Nanobody variants against DNA polymerase III subunit psi

Target, DNA polymerase III subunit psi from Enterobacteriaceae: MQGEIAIAIPAHVRLVMVANDLPALTDPLVSDVLRALTVSPDQVLQLTPEKIAMLPQGSRCNSWRLGTDEPLSLEGAQVASPALTELRANPTARAALWQQICTYEHDFFPRND

Starting nanobody: EVQLVESGGRLVRTGGSLRLSCAASGFTSGIIFIGWFRQAPGKEREVVAAIFSISGFITHASFVKGRFTISRDNAKNTVYLQMNSLKPEDTAVYYCAARAPRNGNPNSAKLYWGQGTQVTVSS

The two are predicted to dock like this:
């Protein structure tokens, strides 16, 4: 029986980033991806897989998971890649991530602003 | 005003080489990434290779296997795809693509496409 404290996604957050080993948001490759998704670092919520289970059912936010194989139980657009260390070393892993991002003709968040 | 113009596609024999060019113009807030996709008949567009502007990292698909090299001439704002050891399965329309902030709205990014250039590799 778990006594969990539900966490909520703050209203300013536009991206949930999930990784076992959370990267620095100043990493150049991370920065390229965030810019491509039109997300600033202060709009990112970084969670481990353990902590994502603490979100309420039906939580909604676009997400990027790094190095985890299971799709997230979040609503919204999801992109996936290996962990950052593999992403840095493997141009094919980068291409696969980019392919996912480029399925969006406009912003990663389909919006009308 | 934003333009991506591809050139260099043509018919080549298996084992041949070809160089594609993409001239980019009109991007006032820079380019986040630029590169190449391809689309074969009956298939979806797929990434071939790209360059990220901040990190400088090169991306390429697994099917490239060292046969294609992407490069950039910043002075001409042009990106190139050198294609060697071409195979019939490389036959496709090759598109230049760039992700960049929209002109006049830097809080929004968009994926821009060229018109495409046909590459045909014959047996």
């Amino acid at each position: 029986m778990q006594g969990e404290i539900a966490i909520a996604i703050p209203a300013h957050v536009r991206l949930v980033m999930v990784a076992n080993d959370l990267p620095a948001l100043t990493d150049p490759l991370v920065s390229d991806v965030l810019r491509a998704l039109t997300v600033s670092p202060d709009q990112v919520l970084q969670l481990t897989p353990e902590k994502i289970a603490m979100l309420p059912q039906g939580s909604r936010c676009n997400s990027w998971r790094l190095g985890t194989d299971e799709p997230l139980s979040l609503e919204g657009a999801q992109v996936a890649s290996p962990a950052l260390t593999e992403l840095r070393a493997n141009p094919t892993a980068r291409a696969a991530l980019w392919q996912q991002i480029c399925t969006y003709e406009h912003d990663f968040f389909p919006r009308n602003d | 005003e934003v333009q991506l113009v591809e050139s260099g596609g043509r018919l080549v024999r298996t084992g041949g080489s070809l160089r594609l060019s993409c001239a980019a113009s009109g991007f006032t807030s820079g380019i986040i990434f630029i590169g190449w996709f391809r689309q074969a008949p009956g298939k979806e567009r797929e990434v071939v290779a790209a360059i990220f502007s901040i990190s400088g990292f090169i991306t390429h698909a697994s099917f490239v296997k060292g046969r294609f090299t992407i490069s950039r001439d910043n002075a001409k704002n042009t990106v190139y795809l050198q294609m060697n050891s071409l195979k019939p399965e490389d036959t496709a329309v090759y598109y230049c693509a760039a992700r960049a902030p929209r002109n006049g709205n830097p809080n929004s990014a968009k994926l821009y496409w060229g018109q495409g250039t046909q590459v045909t590799v014959s047996s």

The site is mostly helical. Target Pro28 to Ala36 form one side, Arg88 to Cys102 form the other, and a loop carrying Tyr104 to Asp107 follows. In the starting complex, the binder's CDR1 lies against target Arg35, Ala36, Trp98 and Cys102, while CDR2 bridges target Asp32 and Arg94. The framework runs along the second side, and CDR3 meets the loop. Numbering is sequential along each chain and follows no antibody scheme.

None of these binders has been made or assayed, so every structure and binding effect is a prediction. Each variant is built on, and compared with, the best design so far, called the working design.

1. Predicted binding after I32Q+S55V is worse than that of the starting design. Binder Ile32 in CDR1 originally rests against target Arg35 and Ala36, while binder Ser55 in CDR2 touches target Pro28 and hydrogen-bonds to target Asp32 through both side chain and backbone. Valine has no hydroxyl to offer, and glutamine makes a nonpolar contact polar. Either could matter, but the variant cannot be placed reliably on the target, and the starting design stays.

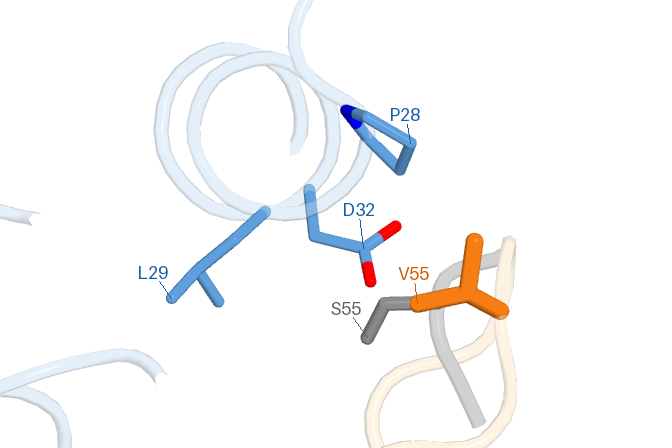
S55V beside target Pro28, Leu29 and Asp32, with the old side chain gray, the new one orange and target residues blue. Here and below, any dashes link polar atoms that lie close in one sampled model; the text follows the consensus of the predictions, so the two can differ.

2. Under I54R+L111N, the interface is predicted to become much stronger. In CDR2, binder Arg54 trades isoleucine's packing against target Pro28 and Asp32 for a hydrogen bond to target Ser31, though it sits near the like charge of target Arg35. In CDR3, binder Asn111 keeps leucine's contact with target Cys102 and its backbone pairing with target Glu105, then adds hydrogen bonds to the Cys102 backbone and to Glu105. Nearby, binder Arg102 gains a salt bridge to target Asp107 and binder Trp113 a hydrogen bond to target Glu105, while two other bonds to that loop disappear. A small amide plausibly suits this polar stretch, although this variant alone cannot divide the credit. Both mutations enter the working design.

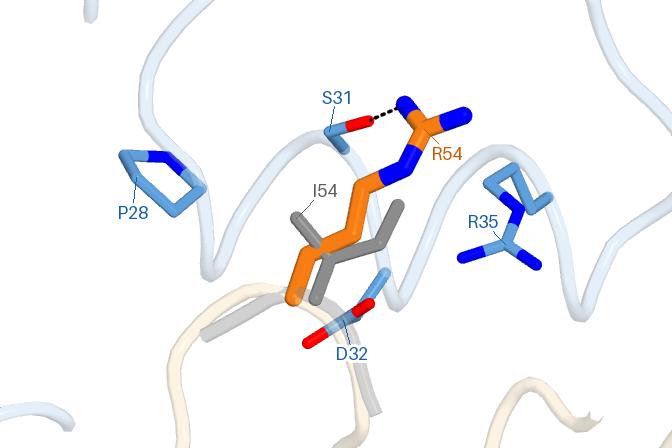
I54R with target Pro28, Ser31, Asp32 and Arg35.

3. Bearing I32K+F52R, the binder is expected to bind much less strongly. Binder Phe52 in CDR2 normally sits among target Leu29, Asp32, Arg94 and Trp98, and binder Ile32 lies against target Arg35 and Ala36. No dependable model of the new complex emerges. Both mutations put positive charge near a target arginine in place of hydrophobic packing, a likely source of the loss.

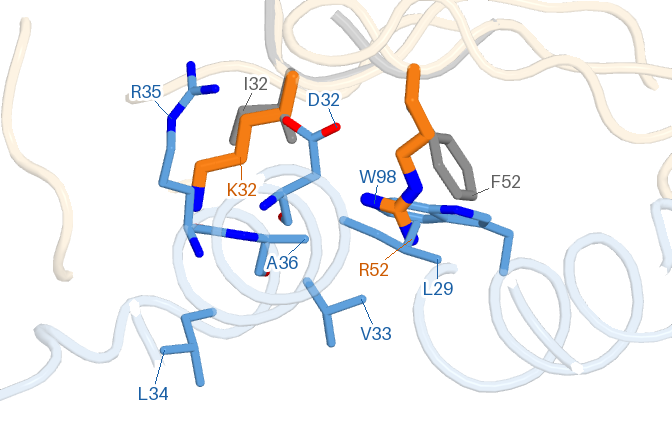
I32K+F52R laid onto the working design's pose, with target Leu29, Asp32, Arg35, Ala36 and Trp98.

4. Modelled binding with R99W+K110N worsens. Binder Arg99 in CDR3 hydrogen-bonds to the backbones of target Ala36 and Tyr104, linking a helix to the loop. Tryptophan keeps the first bond and packs more widely, reaching target Cys102, Glu105 and Phe109, but loses the second. At binder position 110, contact moves from target His106 to Glu105. The added packing does not appear to repay what is lost, though the two mutations are not separated.

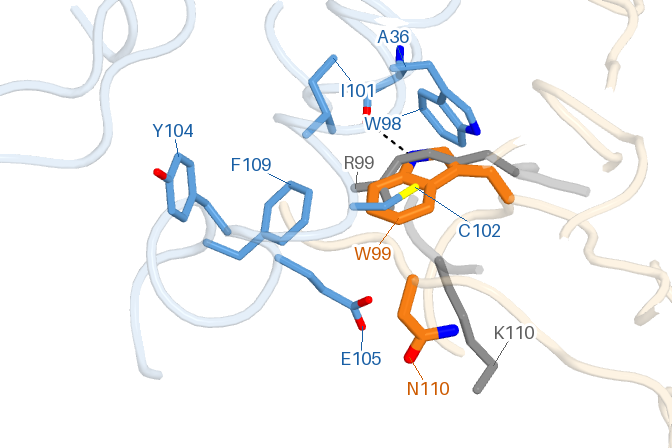
R99W+K110N with target Ala36, Ile101, Tyr104, Glu105 and Phe109.

5. The predicted effect of N111Q, relative to the working design, is to reduce binding. Glutamine still touches target Cys102 and Glu105 but makes none of asparagine's hydrogen bonds, including the backbone pairing. Target Asp107 also loses its salt bridge to binder Arg102 and its backbone pairing with binder Ala109. Since the amide group is the same, the extra methylene probably spoils the fit against the loop.

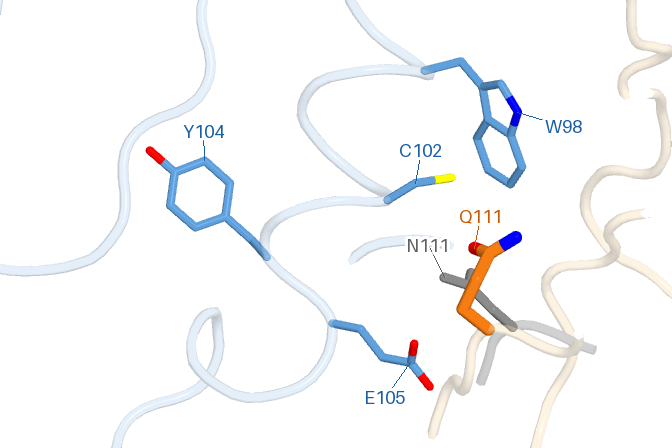
N111Q with target Trp98, Cys102, Tyr104 and Glu105.

6. Computed binding after I32W+I58K falls below that of the working design. Binder Trp32 keeps the contacts with target Arg35 and Ala36 and extends to Thr38. Binder position 58 in CDR2 bonds to target Arg94 through its backbone, before and after. The contacts do not explain the decline, although the bulk of tryptophan or a lysine near that arginine could contribute.

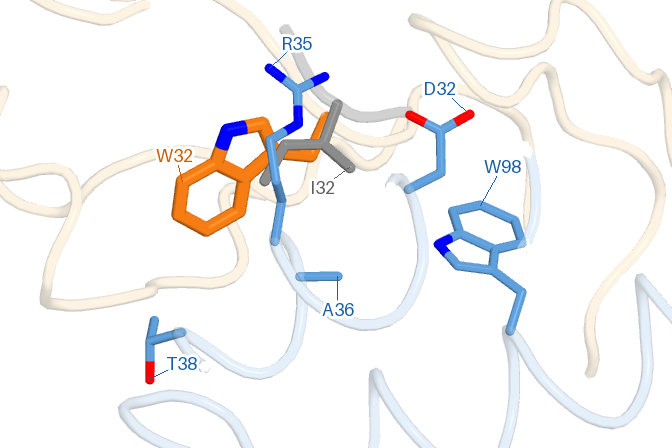
I32W with target Arg35, Ala36 and Thr38.

7. With A109L, the modelled interface becomes much weaker. Binder Ala109 in CDR3 touches target Ala36 while its backbone hydrogen-bonds to target Asp107. Leucine adds contact with target Thr38, but the backbone bonds vanish, as does the salt bridge from binder Arg102. A small side chain seems necessary for the two backbones to come close enough to pair.

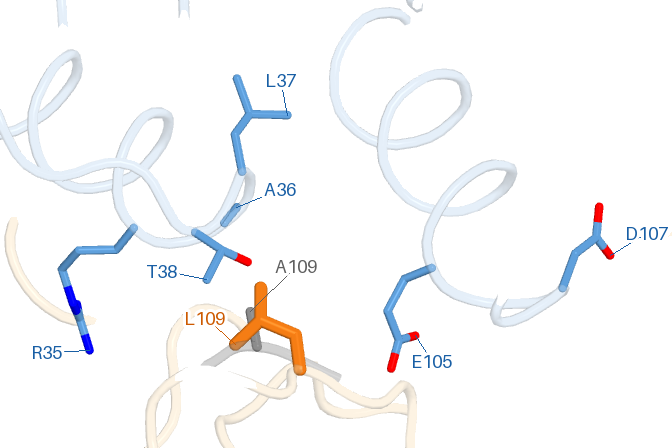
A109L with target Ala36, Thr38 and Asp107.

8. Carrying R99V, the binder is predicted to hold the target far less tightly. Valine makes nonpolar contact with target Ala36, Trp98 and Phe109, but its side chain cannot replace arginine's bonds to the backbones of target Ala36 and Tyr104. The salt bridge and backbone pairing at target Asp107 also go, which suggests that binder Arg99 helps position the rest of CDR3.

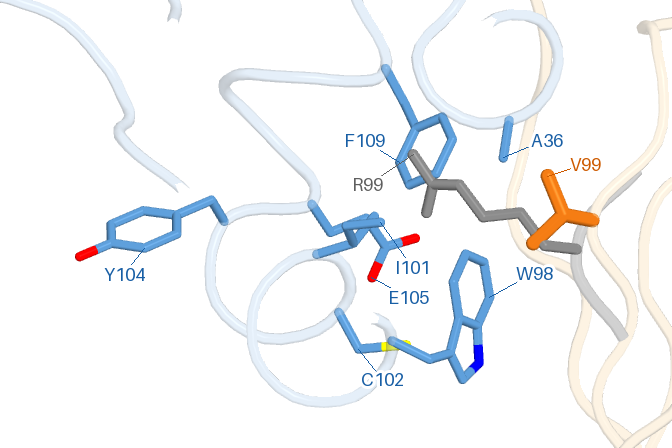
R99V with target Ala36, Trp98, Tyr104 and Phe109.

9. Predicted binding with F52K+R54Y worsens sharply. Binder Lys52 still reaches target Asp32 and Trp98, but it gives up phenylalanine's packing against target Leu29 and Arg94 and brings a positive charge close to the latter. Binder Tyr54 lies against target Asp32 and Arg35 without the earlier hydrogen bonds. As in variant 3, a cation at binder position 52 accompanies a large loss, though neither variant tests it alone.

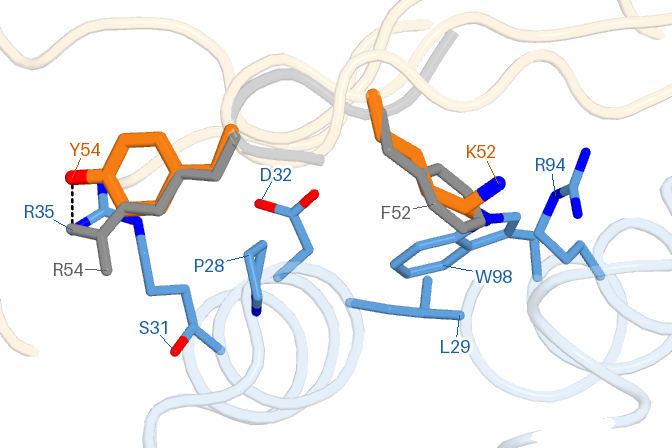
F52K+R54Y with target Leu29, Ser31, Asp32, Arg35, Arg94 and Trp98.

10. What N111Y does to computed binding is reduce it greatly. The variant has no trustworthy placement on the target, so its contacts are unknown. A phenol ring is probably too large for the spot where asparagine bonds to target Cys102 and Glu105.

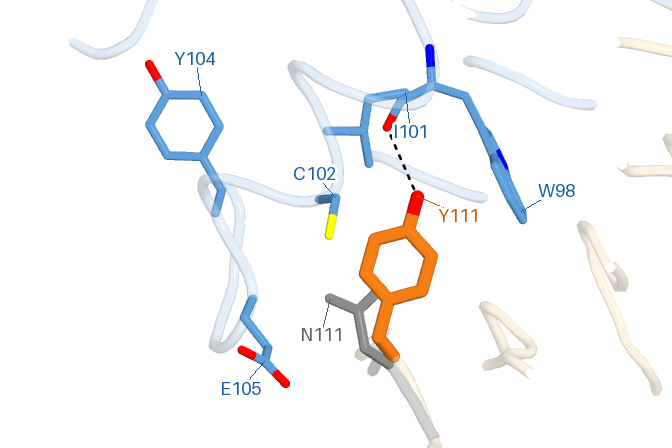
N111Y with target Ile101, Cys102, Tyr104 and Glu105.

11. Binding after N111R is predicted to be far worse than that of the working design. Arginine keeps a hydrogen bond to the backbone of target Cys102 but merely touches target Glu105. The whole binder shifts: its Phe52 moves against target Ala36, Ile101 and Cys102, and its Phe33 leaves target Trp98. The long side chain apparently cannot be housed in the original arrangement.

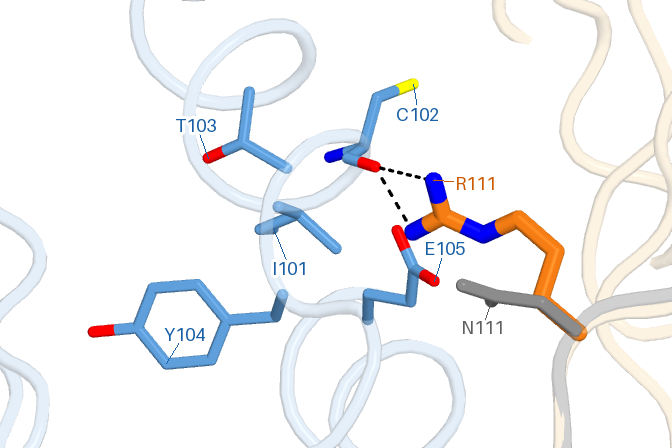
N111R with target Cys102, Tyr104 and Glu105, the earlier binder laid onto the new pose.

12. Under R99F, the interface is expected to weaken greatly. Phenylalanine preserves arginine's packing against target Ala36 and Ile101 but makes neither of its bonds to the target backbone. CDR3 also loses its salt bridge and backbone pairing with target Asp107 and its contact with target His106. Filling the space does not seem to be enough here.

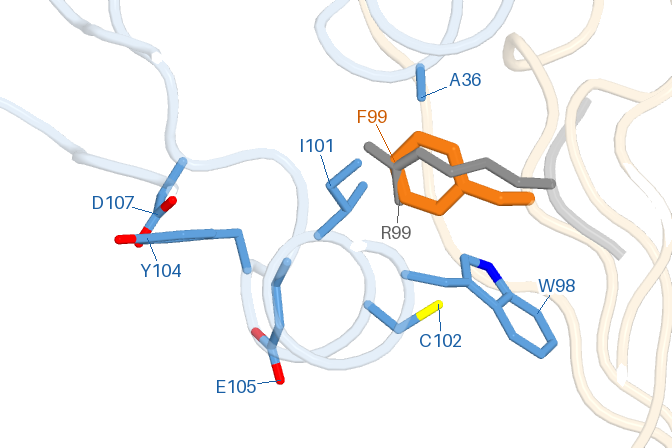
R99F with target Ala36, Ile101, Tyr104 and Asp107.

13. With R99Y, the modelled binder binds much less strongly. Tyrosine does hydrogen-bond to the backbone of target Ala36, but it misses target Tyr104, and the salt bridge and backbone pairing at target Asp107 are lost again. Tryptophan, valine, phenylalanine and tyrosine all lack the Tyr104 bond, so arginine's advantage probably lies in donating to helix and loop at once.

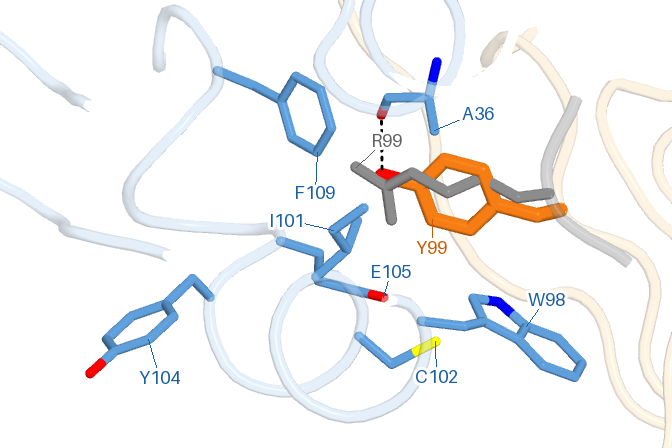
R99Y with target Ala36, Ile101 and Tyr104.

14. Predicted binding with F57L improves. At this CDR2 position, leucine touches the same target residues as phenylalanine: Leu29, Arg88 and Arg94. The contacts therefore give no clear reason, though a smaller, more flexible side chain may settle more easily among them. F57L joins the working design.

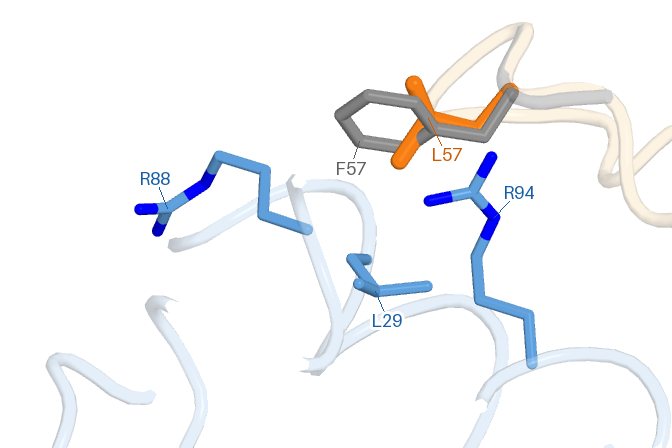
F57L with target Leu29, Arg88 and Arg94.

15. Relative to the working design, S53A+I58T does essentially nothing to computed binding. Binder position 53 only grazes target Asp32 and Arg35, whether serine or alanine, and binder Thr58 keeps the backbone bond to target Arg94. Neither side chain appears to contribute much, and the mutations are not kept.

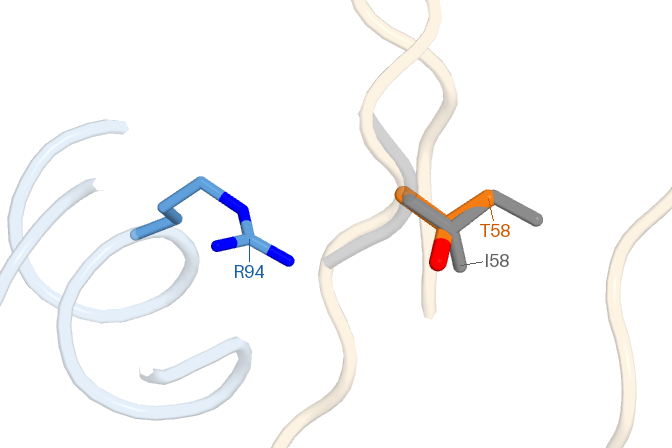
I58T with target Arg94.

16. Expected binding after R54I is on par with that of the working design. Restoring isoleucine removes the hydrogen bond to target Ser31 and the like charge beside target Arg35, and recovers packing against target Pro28 and Asp32. The backbone bond to Asp32 persists. This even trade points to L111N as the main source of the gain in variant 2. The working design retains Arg54.

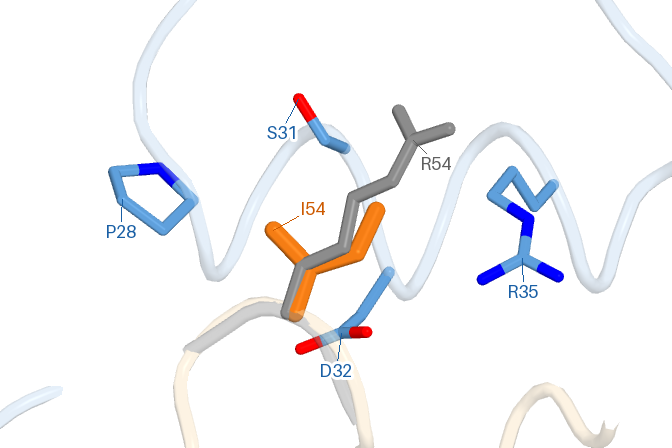
R54I with target Pro28, Ser31, Asp32 and Arg35.

17. Under L57F+I58Y, the predicted interface becomes neither stronger nor weaker. Binder Phe57 meets target Leu29, Arg88 and Arg94 as leucine does, and binder Tyr58 keeps the backbone bond to target Arg94. Undoing F57L might be expected to cost something, so either tyrosine compensates or leucine's advantage is modest. The contacts cannot say which, and the working design is unchanged.

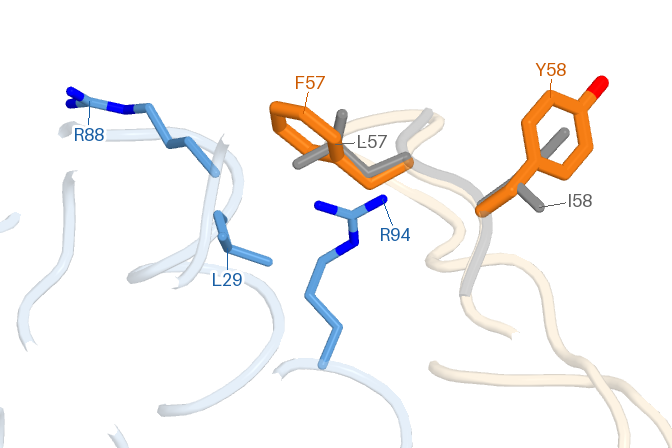
L57F+I58Y with target Leu29, Arg88 and Arg94.

18. Bearing F33A, the binder is predicted to bind more strongly. Binder Phe33 in CDR1 touches target Ala36, Trp98, Ile101 and Cys102, whereas alanine reaches only Trp98. However, binder Phe52 and Arg99 pick up packing against that tryptophan relative to the working design. The ring may crowd the centre of the interface, so that removing it lets its neighbours settle. F33A is carried forward.

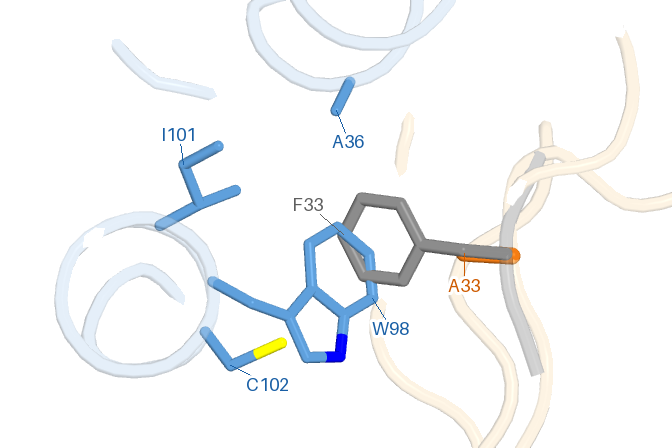
F33A with target Ala36, Trp98, Ile101 and Cys102.

19. Modelled binding with N111D worsens greatly. Aspartate is about the size of asparagine, yet it keeps no stable contact with the target, and binder Arg99 loses its bond to target Tyr104. The likely cause is that a carboxylate cannot donate a hydrogen bond to the backbone of target Cys102 and is repelled by target Glu105. The binder keeps Asn111.

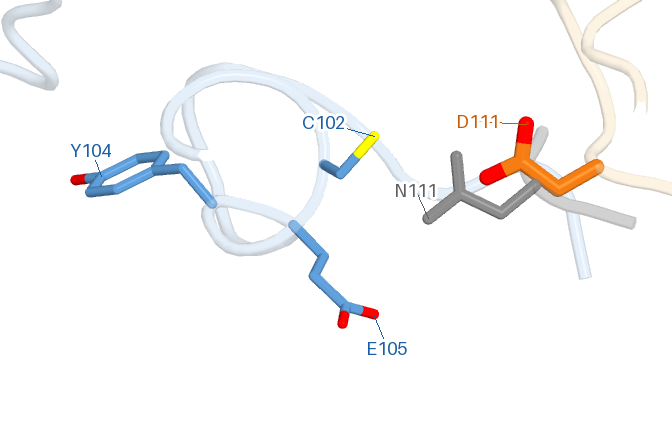
N111D with target Cys102, Tyr104 and Glu105.

The best design overall carries F33A+I54R+F57L+L111N. It is predicted to bind far better than the starting nanobody, and its interface is modelled with confidence.

Final nanobody: EVQLVESGGRLVRTGGSLRLSCAASGFTSGIIAIGWFRQAPGKEREVVAAIFSRSGLITHASFVKGRFTISRDNAKNTVYLQMNSLKPEDTAVYYCAARAPRNGNPNSAKNYWGQGTQVTVSS

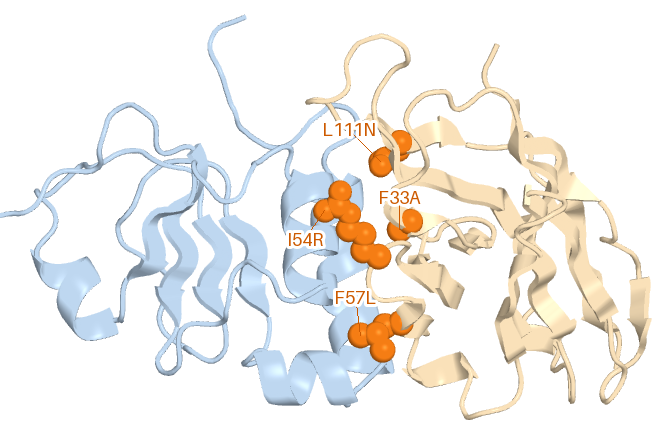
The whole final complex, with the target pale blue, the binder pale orange and the side chains that differ from the start as orange spheres.

Above all, the predictions favor a CDR3 that hydrogen-bonds closely to the target from Cys102 to Asp107. Binder position 111 wants the short, neutral amide of asparagine, and nonpolar, longer, aromatic or charged residues all fare worse. Binder position 99 wants arginine, which ties the backbone of target Ala36 to the loop. Binder position 109 should stay small, preserving its backbone pairing with target Asp107 and the neighbouring salt bridge from binder Arg102.

Against the helices, the predictions favor hydrophobic contact without excess bulk: alanine at binder position 33, leucine at 57 and, on the evidence of paired mutations only, isoleucine at 32 and phenylalanine at 52. Binder Ser55 is worth keeping for its bonds to target Asp32, with the same caveat. Binder position 54 accepts arginine or isoleucine, and positions 53 and 58 appear tolerant of the neutral residues tried. The framework contacts with target Pro91 to Cys102 remain unprobed. The changes to avoid are positive charge at binder position 52, beside target Arg94, and any that add packing at the expense of hydrogen bonds to the target's loop.